Student: Which surface of the target, a cupin from Flavobacteriaceae, does this 72-residue minibinder cover?

Target: MENEDFEEAITFNLSDIIDYKSNDIVVKNILIRDAVVIQYLLFDFGKVQAFEKSPFLRFIYIAEGKAEVVINNNSSFLQKGDSILIPGNTESSIEANQPFKMICTTIKND

Starting binder: SEAAVALPDEEFRNRLERLMDFYRENMANAKENGLSEENDREVYRYSAQRMLRYASTPEQLSLARSARREIQ

In silico complex, binder last:
Amino acid sequence: MENEDFEEAITFNLSDIIDYKSNDIVVKNILIRDAVVIQYLLFDFGKVQAFEKSPFLRFIYIAEGKAEVVINNNSSFLQKGDSILIPGNTESSIEANQPFKMICTTIKND
Amino acid sequence: SEAAVALPDEEFRNRLERLMDFYRENMANAKENGLSEENDREVYRYSAQRMLRYASTPEQLSLARSARREIQ
Repeated sequence: MENEDFEEAITFNLSDIIDYKSNDIVVKNILIRDAVVIQYLLFDFGKVQAFEKSPFLRFIYIAEGKAEVVINNNSSFLQKGDSILIPGNTESSIEANQPFKMICTTIKND
Repeated sequence: SEAAVALPDEEFRNRLERLMDFYRENMANAKENGLSEENDREVYRYSAQRMLRYASTPEQLSLARSARREIQ
């Protein structure tokens, strides 16, 4: 499938994926289904992604680097190994305090 | 817009301390490796300003102002 970057039943190593793109966010799609989307994202320094207020719950896991997650204007500062659940229907964003890599799981059918 | 949910002083302090740890580590790394410090300051200045904007108690205001002065 054009939108998925990895094959089922074939191992891959996210730690070995790939250089940050200057002044950009790199997205690798691990799994795209109607019920769930799993993505691996690499943020260059200072990059920001806003999550539009949507009904979907998101799980964020920081694989490397340092990030600020803002949920309803409250900041949390995450580094390697830190995780957070972003509730549905919530204004939020994530931004790179350092180049960072994360796994983002979005639950679409709750 | 909706006001941010007020944080207990201990939680605010813990979050601000983590921000300052991130800042100091990045400054030391930039200095050690001859990298630009101003780009890092700008990012952390913005984060500290956000925390100052949503500080809700005298202790939180004092902490956030101190952080802003250090990053400057």

Tutor: Mostly strands, plus nearby loops, with two phenylalanines among polar and charged residues. The binder meets them with two helices and its N-terminal loop. All structures and mutation effects here are computed, not measured. Each mutant is compared with the reference, the best design so far, initially the starting binder.

Student: Is N26->T/R50->Q an upgrade for binding?

Tutor: No, it's a large predicted downgrade. Binder R50 forms salt bridges with target E68 and E95, while binder N26 only grazes the surface. The mutant has no reliable placement. Losing the positive charge is a plausible cause, but neither mutation is tested alone.

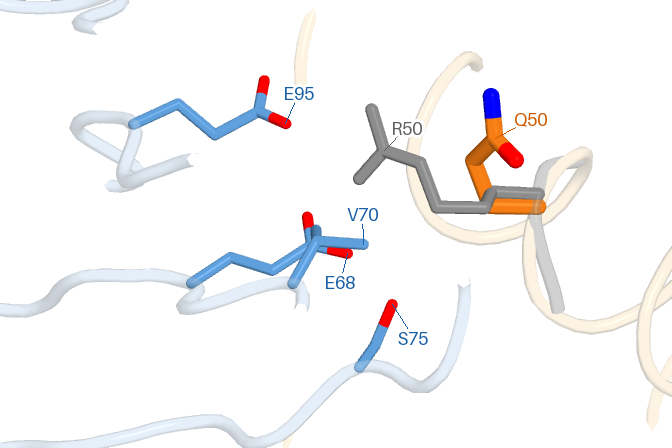
R50->Q, overlaid on the reference pose near target E68, V70 and E95, with the old side chain gray, the new orange and target residues blue. In every panel, a dashed line is a polar contact in that particular model; some don't hold up in repeat predictions, and the text doesn't count them.

Student: Is A4->H/R15->E a stronger or weaker binder than the reference?

Tutor: Far weaker, as modelled, with no dependable pose. Binder A4 makes little contact, but R15 hydrogen-bonds to the backbone of target S75. A glutamate side chain cannot donate that bond, which may contribute.

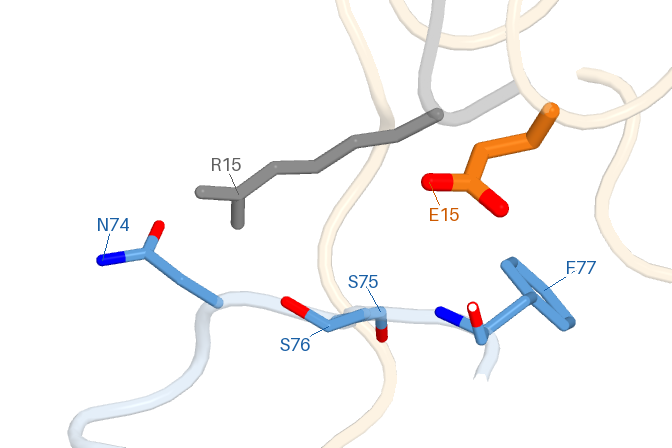
R15->E beside target N74, S75, S76 and F77.

Student: Would V5->G/L19->I lose grip on the target?

Tutor: Yes, its predicted grip loosens greatly, leaving its placement uncertain. Binder V5 makes a backbone hydrogen bond to target N74, and binder L19 rests on target F77. Glycine may slacken the loop, or isoleucine's branching may spoil the packing.

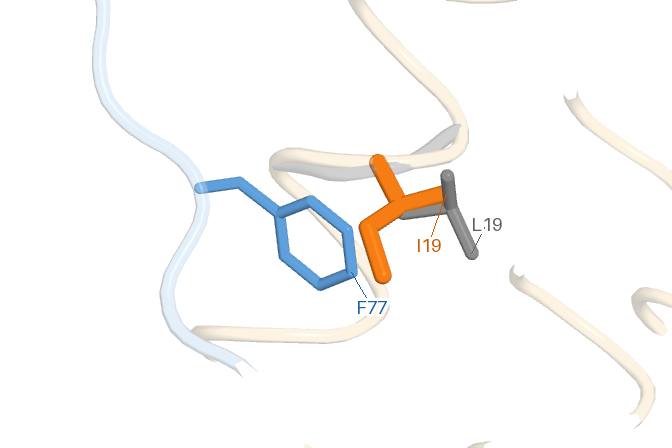
L19->I, overlaid on the reference pose beside target F77.

Student: What is the expected effect of S47->Y/R50->V?

Tutor: It's expected to diminish binding sharply. Binder S47 and R50 both engage target E68, and no trustworthy pose emerges without them. Tyrosine may crowd a spot that fits serine, and valine cannot form salt bridges.

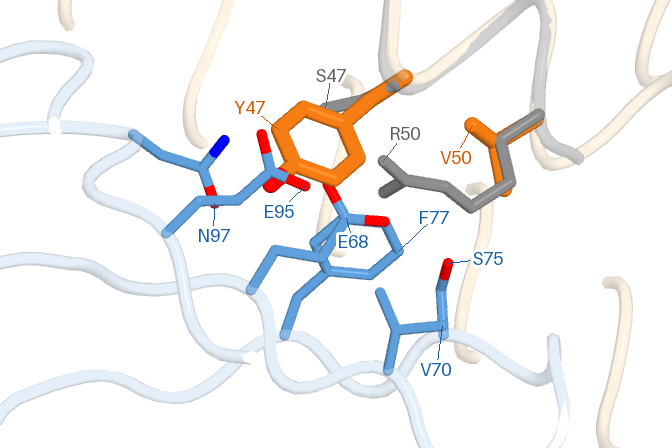
S47->Y/R50->V, overlaid on the reference pose near target E68, V70, F77 and E95.

Student: What happens to binding with R15->L?

Tutor: It's predicted to deteriorate badly, with no clear bound arrangement. Leucine's side chain cannot hydrogen-bond to the backbone of target S75. This lone mutation suggests that binder position 15 needs a long donor, a positive charge, or both.

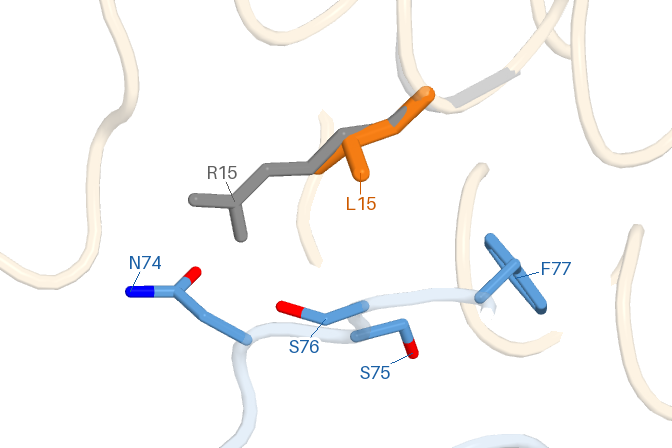
R15->L, overlaid on the reference pose near target S75 and F77.

Student: Tell me if R18->V/M51->F compromises binding.

Tutor: Yes, predicted binding is compromised, and the pose is unresolved. Binder R18 lies against target F77, hydrogen-bonds to its backbone and pairs with target D82. Valine lacks that reach and charge. Binder M51 also touches F77, where a rigid ring might fit poorly, so either mutation could be responsible.

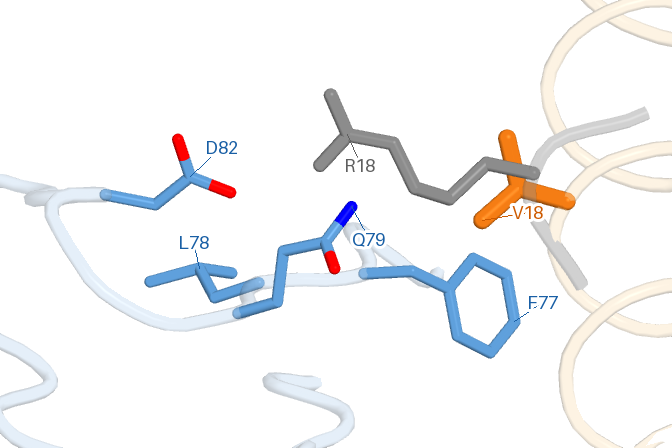
R18->V beside target F77, L78, Q79 and D82.

Student: Is L19->K an upgrade over the reference?

Tutor: No, it's a steep computed downgrade. Binder L19 gives target F77 a hydrophobic partner. Lysine's contacts cannot be assigned reliably, but burying a charge there would probably be costly.

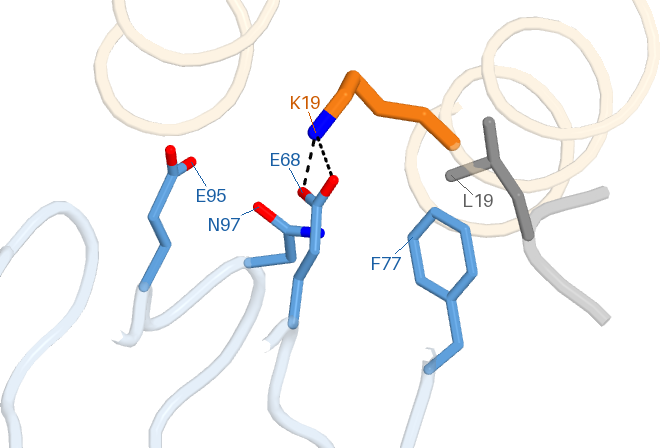
L19->K with target E68, F77, E95 and N97.

Student: Does Y46->R make a stronger or weaker binder?

Tutor: Stronger, by prediction. The binder's tyrosine hardly reaches target E95, whereas arginine forms a salt bridge with it. A further positive charge seems to suit this acidic patch. This mutant becomes the reference.

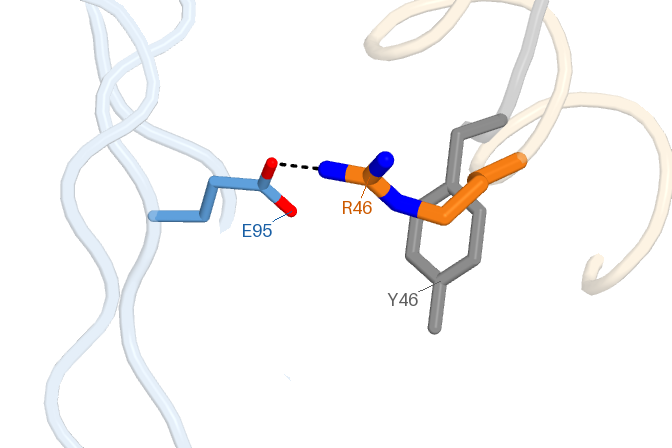
Y46->R beside target E95.

Student: Would adding L7->R cost the binder any grip?

Tutor: Yes, its modelled grip loosens. In this reference, binder L7 only brushes target N74, and arginine finds no lasting partner. Hydrogen bonds from binder V5 to target N74 and binder Y54 to target N73 disappear, suggesting an indirect disturbance around the loop.

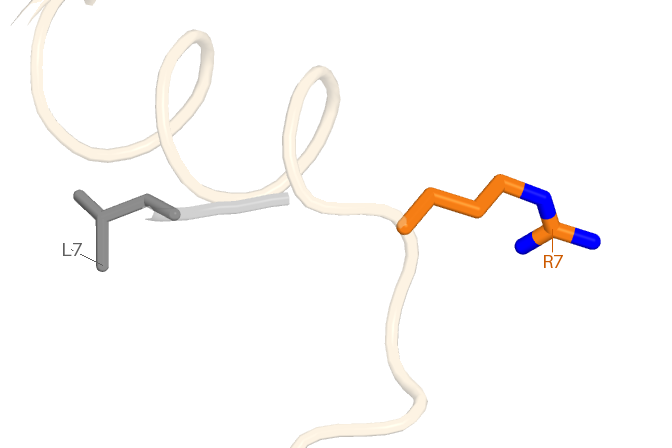
L7->R, with the reference binder overlaid on the mutant's pose.

Student: What effect should I expect from D40->V?

Tutor: It's expected to enhance binding greatly. Both side chains sit against target F45, but valine offers the ring a nonpolar surface in place of a charge, which likely explains the gain. Binder L35 also joins in on F45, and binder V43 meets target G46, although some contacts elsewhere drop away. The reference now carries Y46->R/D40->V.

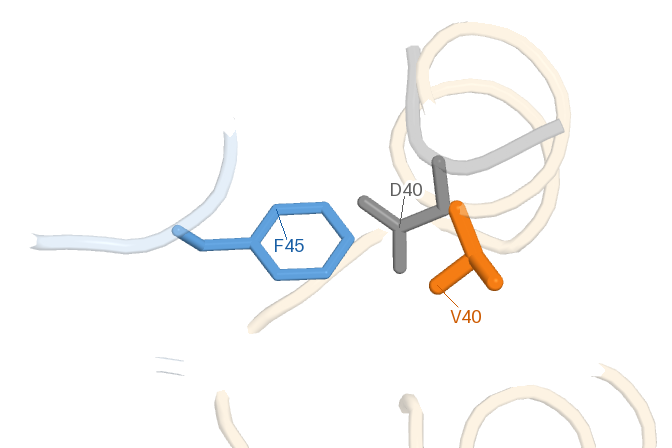
D40->V beside target F45.

Student: What happens when the binder carries M51->N?

Tutor: Predicted binding deteriorates. Methionine's packing against target F77 gives way to hydrogen bonds with target E68 and S75. Polar groups must shed water to pair up, so those bonds may not repay the lost hydrophobic contact.

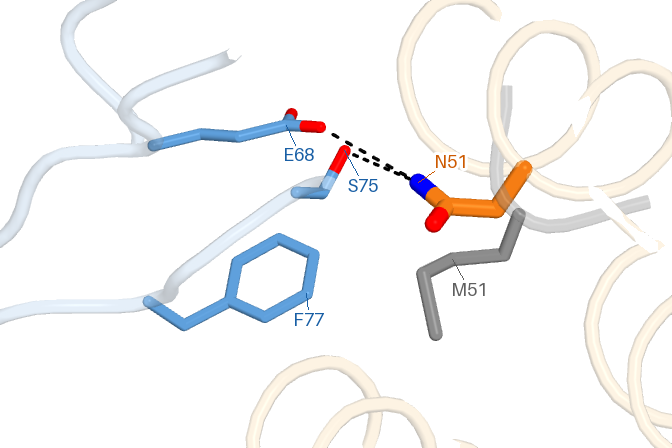
M51->N beside target E68, S75 and F77.

Student: Tell me whether R18->S/V40->I compromises binding.

Tutor: It does, in the prediction. Serine gives up binder R18's bonds to target D82 and the F77 backbone. Binder I40 still covers target F45, though binder V43 leaves target G46. Losing arginine looks the likelier cause, but the pair doesn't isolate it.

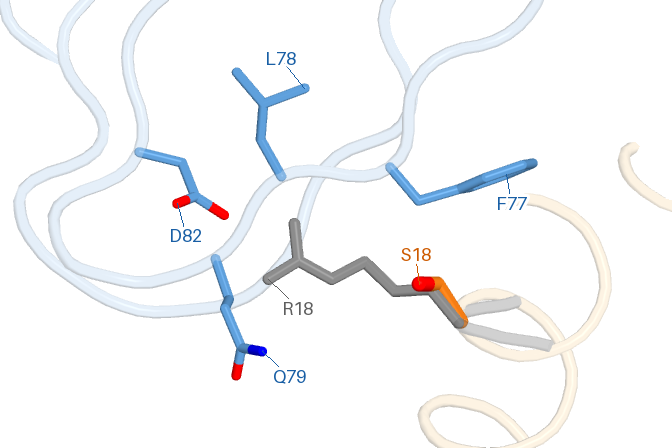
R18->S beside target F77, L78, Q79 and D82.

Student: Is F22->W/Y54->A an upgrade?

Tutor: Yes, it's a predicted upgrade. Binder W22 keeps phenylalanine's packing with target K66, F77, L78 and N97, adds A67, and hydrogen-bonds to Q79. Binder A54 largely gives up tyrosine's contacts with target V70, N73 and N74. Tryptophan's larger ring and NH donor could explain the gain, though neither mutation can be credited alone. Both join the reference.

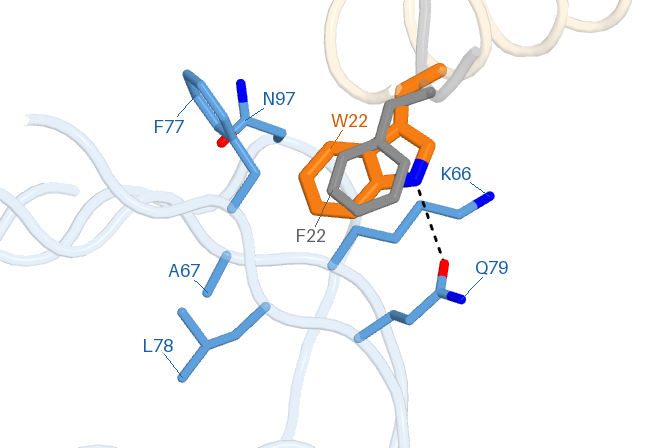
F22->W among target K66, A67, F77, L78, Q79 and N97.

Student: Is the R18->H mutant stronger or weaker than that reference?

Tutor: Weaker, as computed. Histidine holds no consistent contact, whereas arginine engages target F77, Q79 and D82. Binder W22 also loses its hydrogen bond to Q79. Shorter and mostly neutral, histidine apparently cannot stand in for arginine, in keeping with the valine and serine mutants.

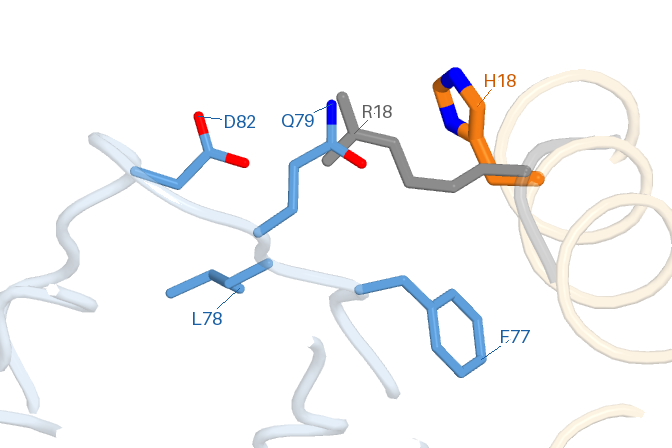
R18->H near target F77, L78, Q79 and D82.

Student: If S1->N/V5->M were made, would it lose grip?

Tutor: No, its predicted grip stays about the same. Binder position 1 loses only a faint contact. Binder M5 adds packing against target N72 and keeps the backbone hydrogen bond to N74, which needs no particular side chain. The extra contact brings no evident benefit, and the reference stands.

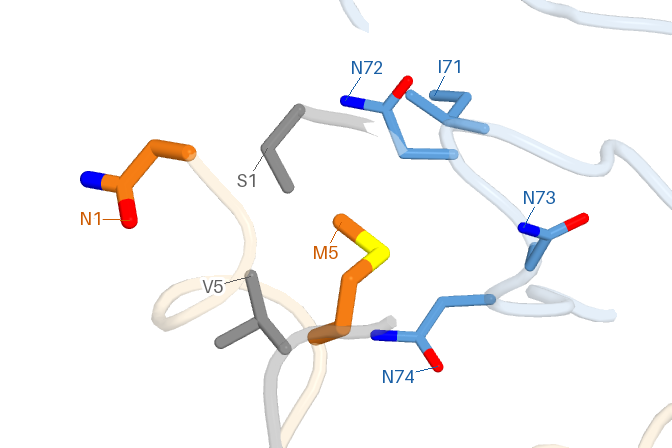
S1->N/V5->M near target I71, N72, N73 and N74.

Student: What is E2->T/N39->L expected to do?

Tutor: It's expected to have essentially no effect. Binder E2's backbone hydrogen bond to target N73 goes, while binder L39 settles against target F45, which asparagine only skims. These changes may cancel, or both may be minor. Neither is kept.

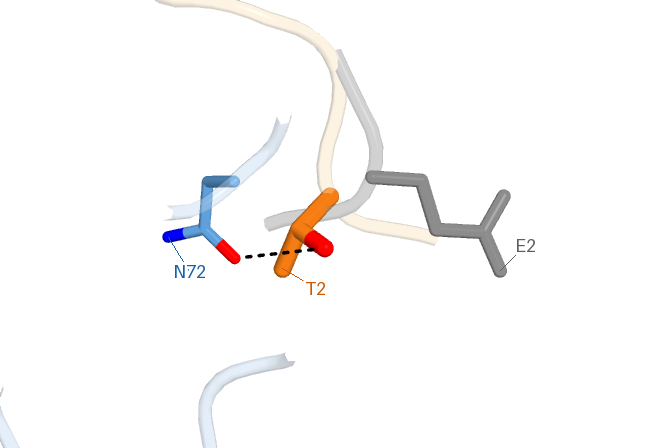
E2->T beside target N72.

Student: What happens to binding with R15->K?

Tutor: It's predicted to stay level. Lysine preserves both the hydrogen bond to target S75's backbone and the packing against F77. Unlike leucine or glutamate, it is a long, positive donor, which seems to suffice. The reference keeps R15.

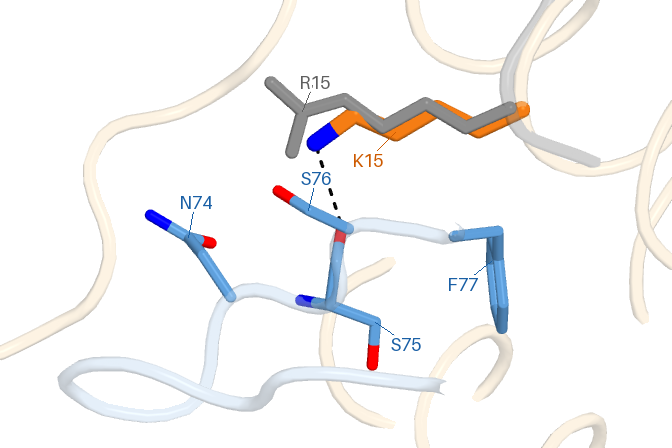
R15->K beside target N74, S75, S76 and F77.

Student: Tell me if N26->V compromises binding.

Tutor: No, modelled binding is about unchanged, and N26 stays. Either residue makes only glancing contact around target F45 and N97. That tolerance hints that R50->Q is the costlier half of N26->T/R50->Q, though valine is not threonine.

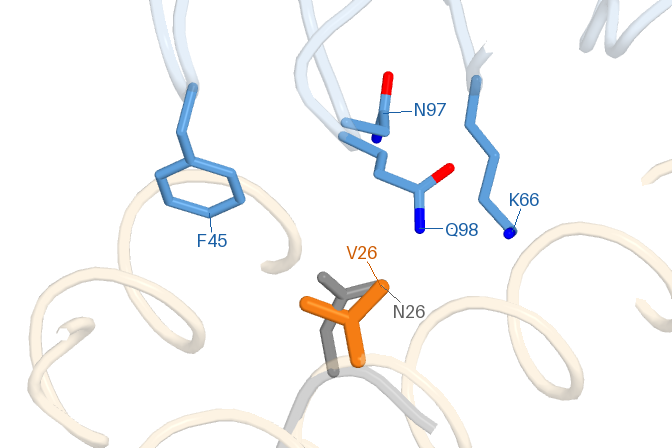
N26->V near target F45, K66, N97 and Q98.

Student: Which design ranks best overall?

Tutor: The one carrying F22->W/D40->V/Y46->R/Y54->A. It has a confidently modelled interface and is predicted to bind far better than the starting binder.

Its sequence: SEAAVALPDEEFRNRLERLMDWYRENMANAKENGLSEENVREVYRRSAQRMLRAASTPEQLSLARSARREIQ

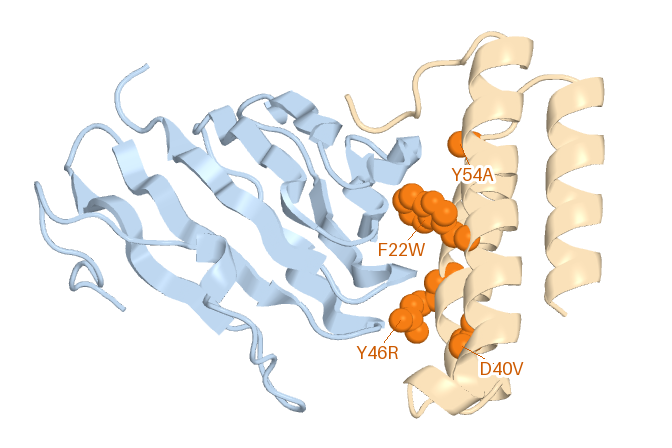
The final complex, with the target pale blue, the binder pale orange and the side chains that differ from the start as orange spheres.

Student: So what does this target want from a binder?

Tutor: The predictions favor nonpolar cover for both phenylalanines. Target F45 takes binder V40, supported by L35, V43 and Y44. Target F77 takes binder L19, M51 and a large aromatic at 22, where tryptophan is favored in combination with A54.

Around those patches, they favor long, positive side chains: arginine or lysine at binder position 15 for target S75's backbone, binder R18 for target D82 and F77, and binder R46 and R50 for the acidic patch of target E68 and E95.

They disfavor lysine at binder position 19, aspartate at 40, asparagine at 51, arginine at 7, and shorter replacements for the arginines at 15, 18 and probably 50. Extra packing at the edges is not enough by itself to raise predicted binding.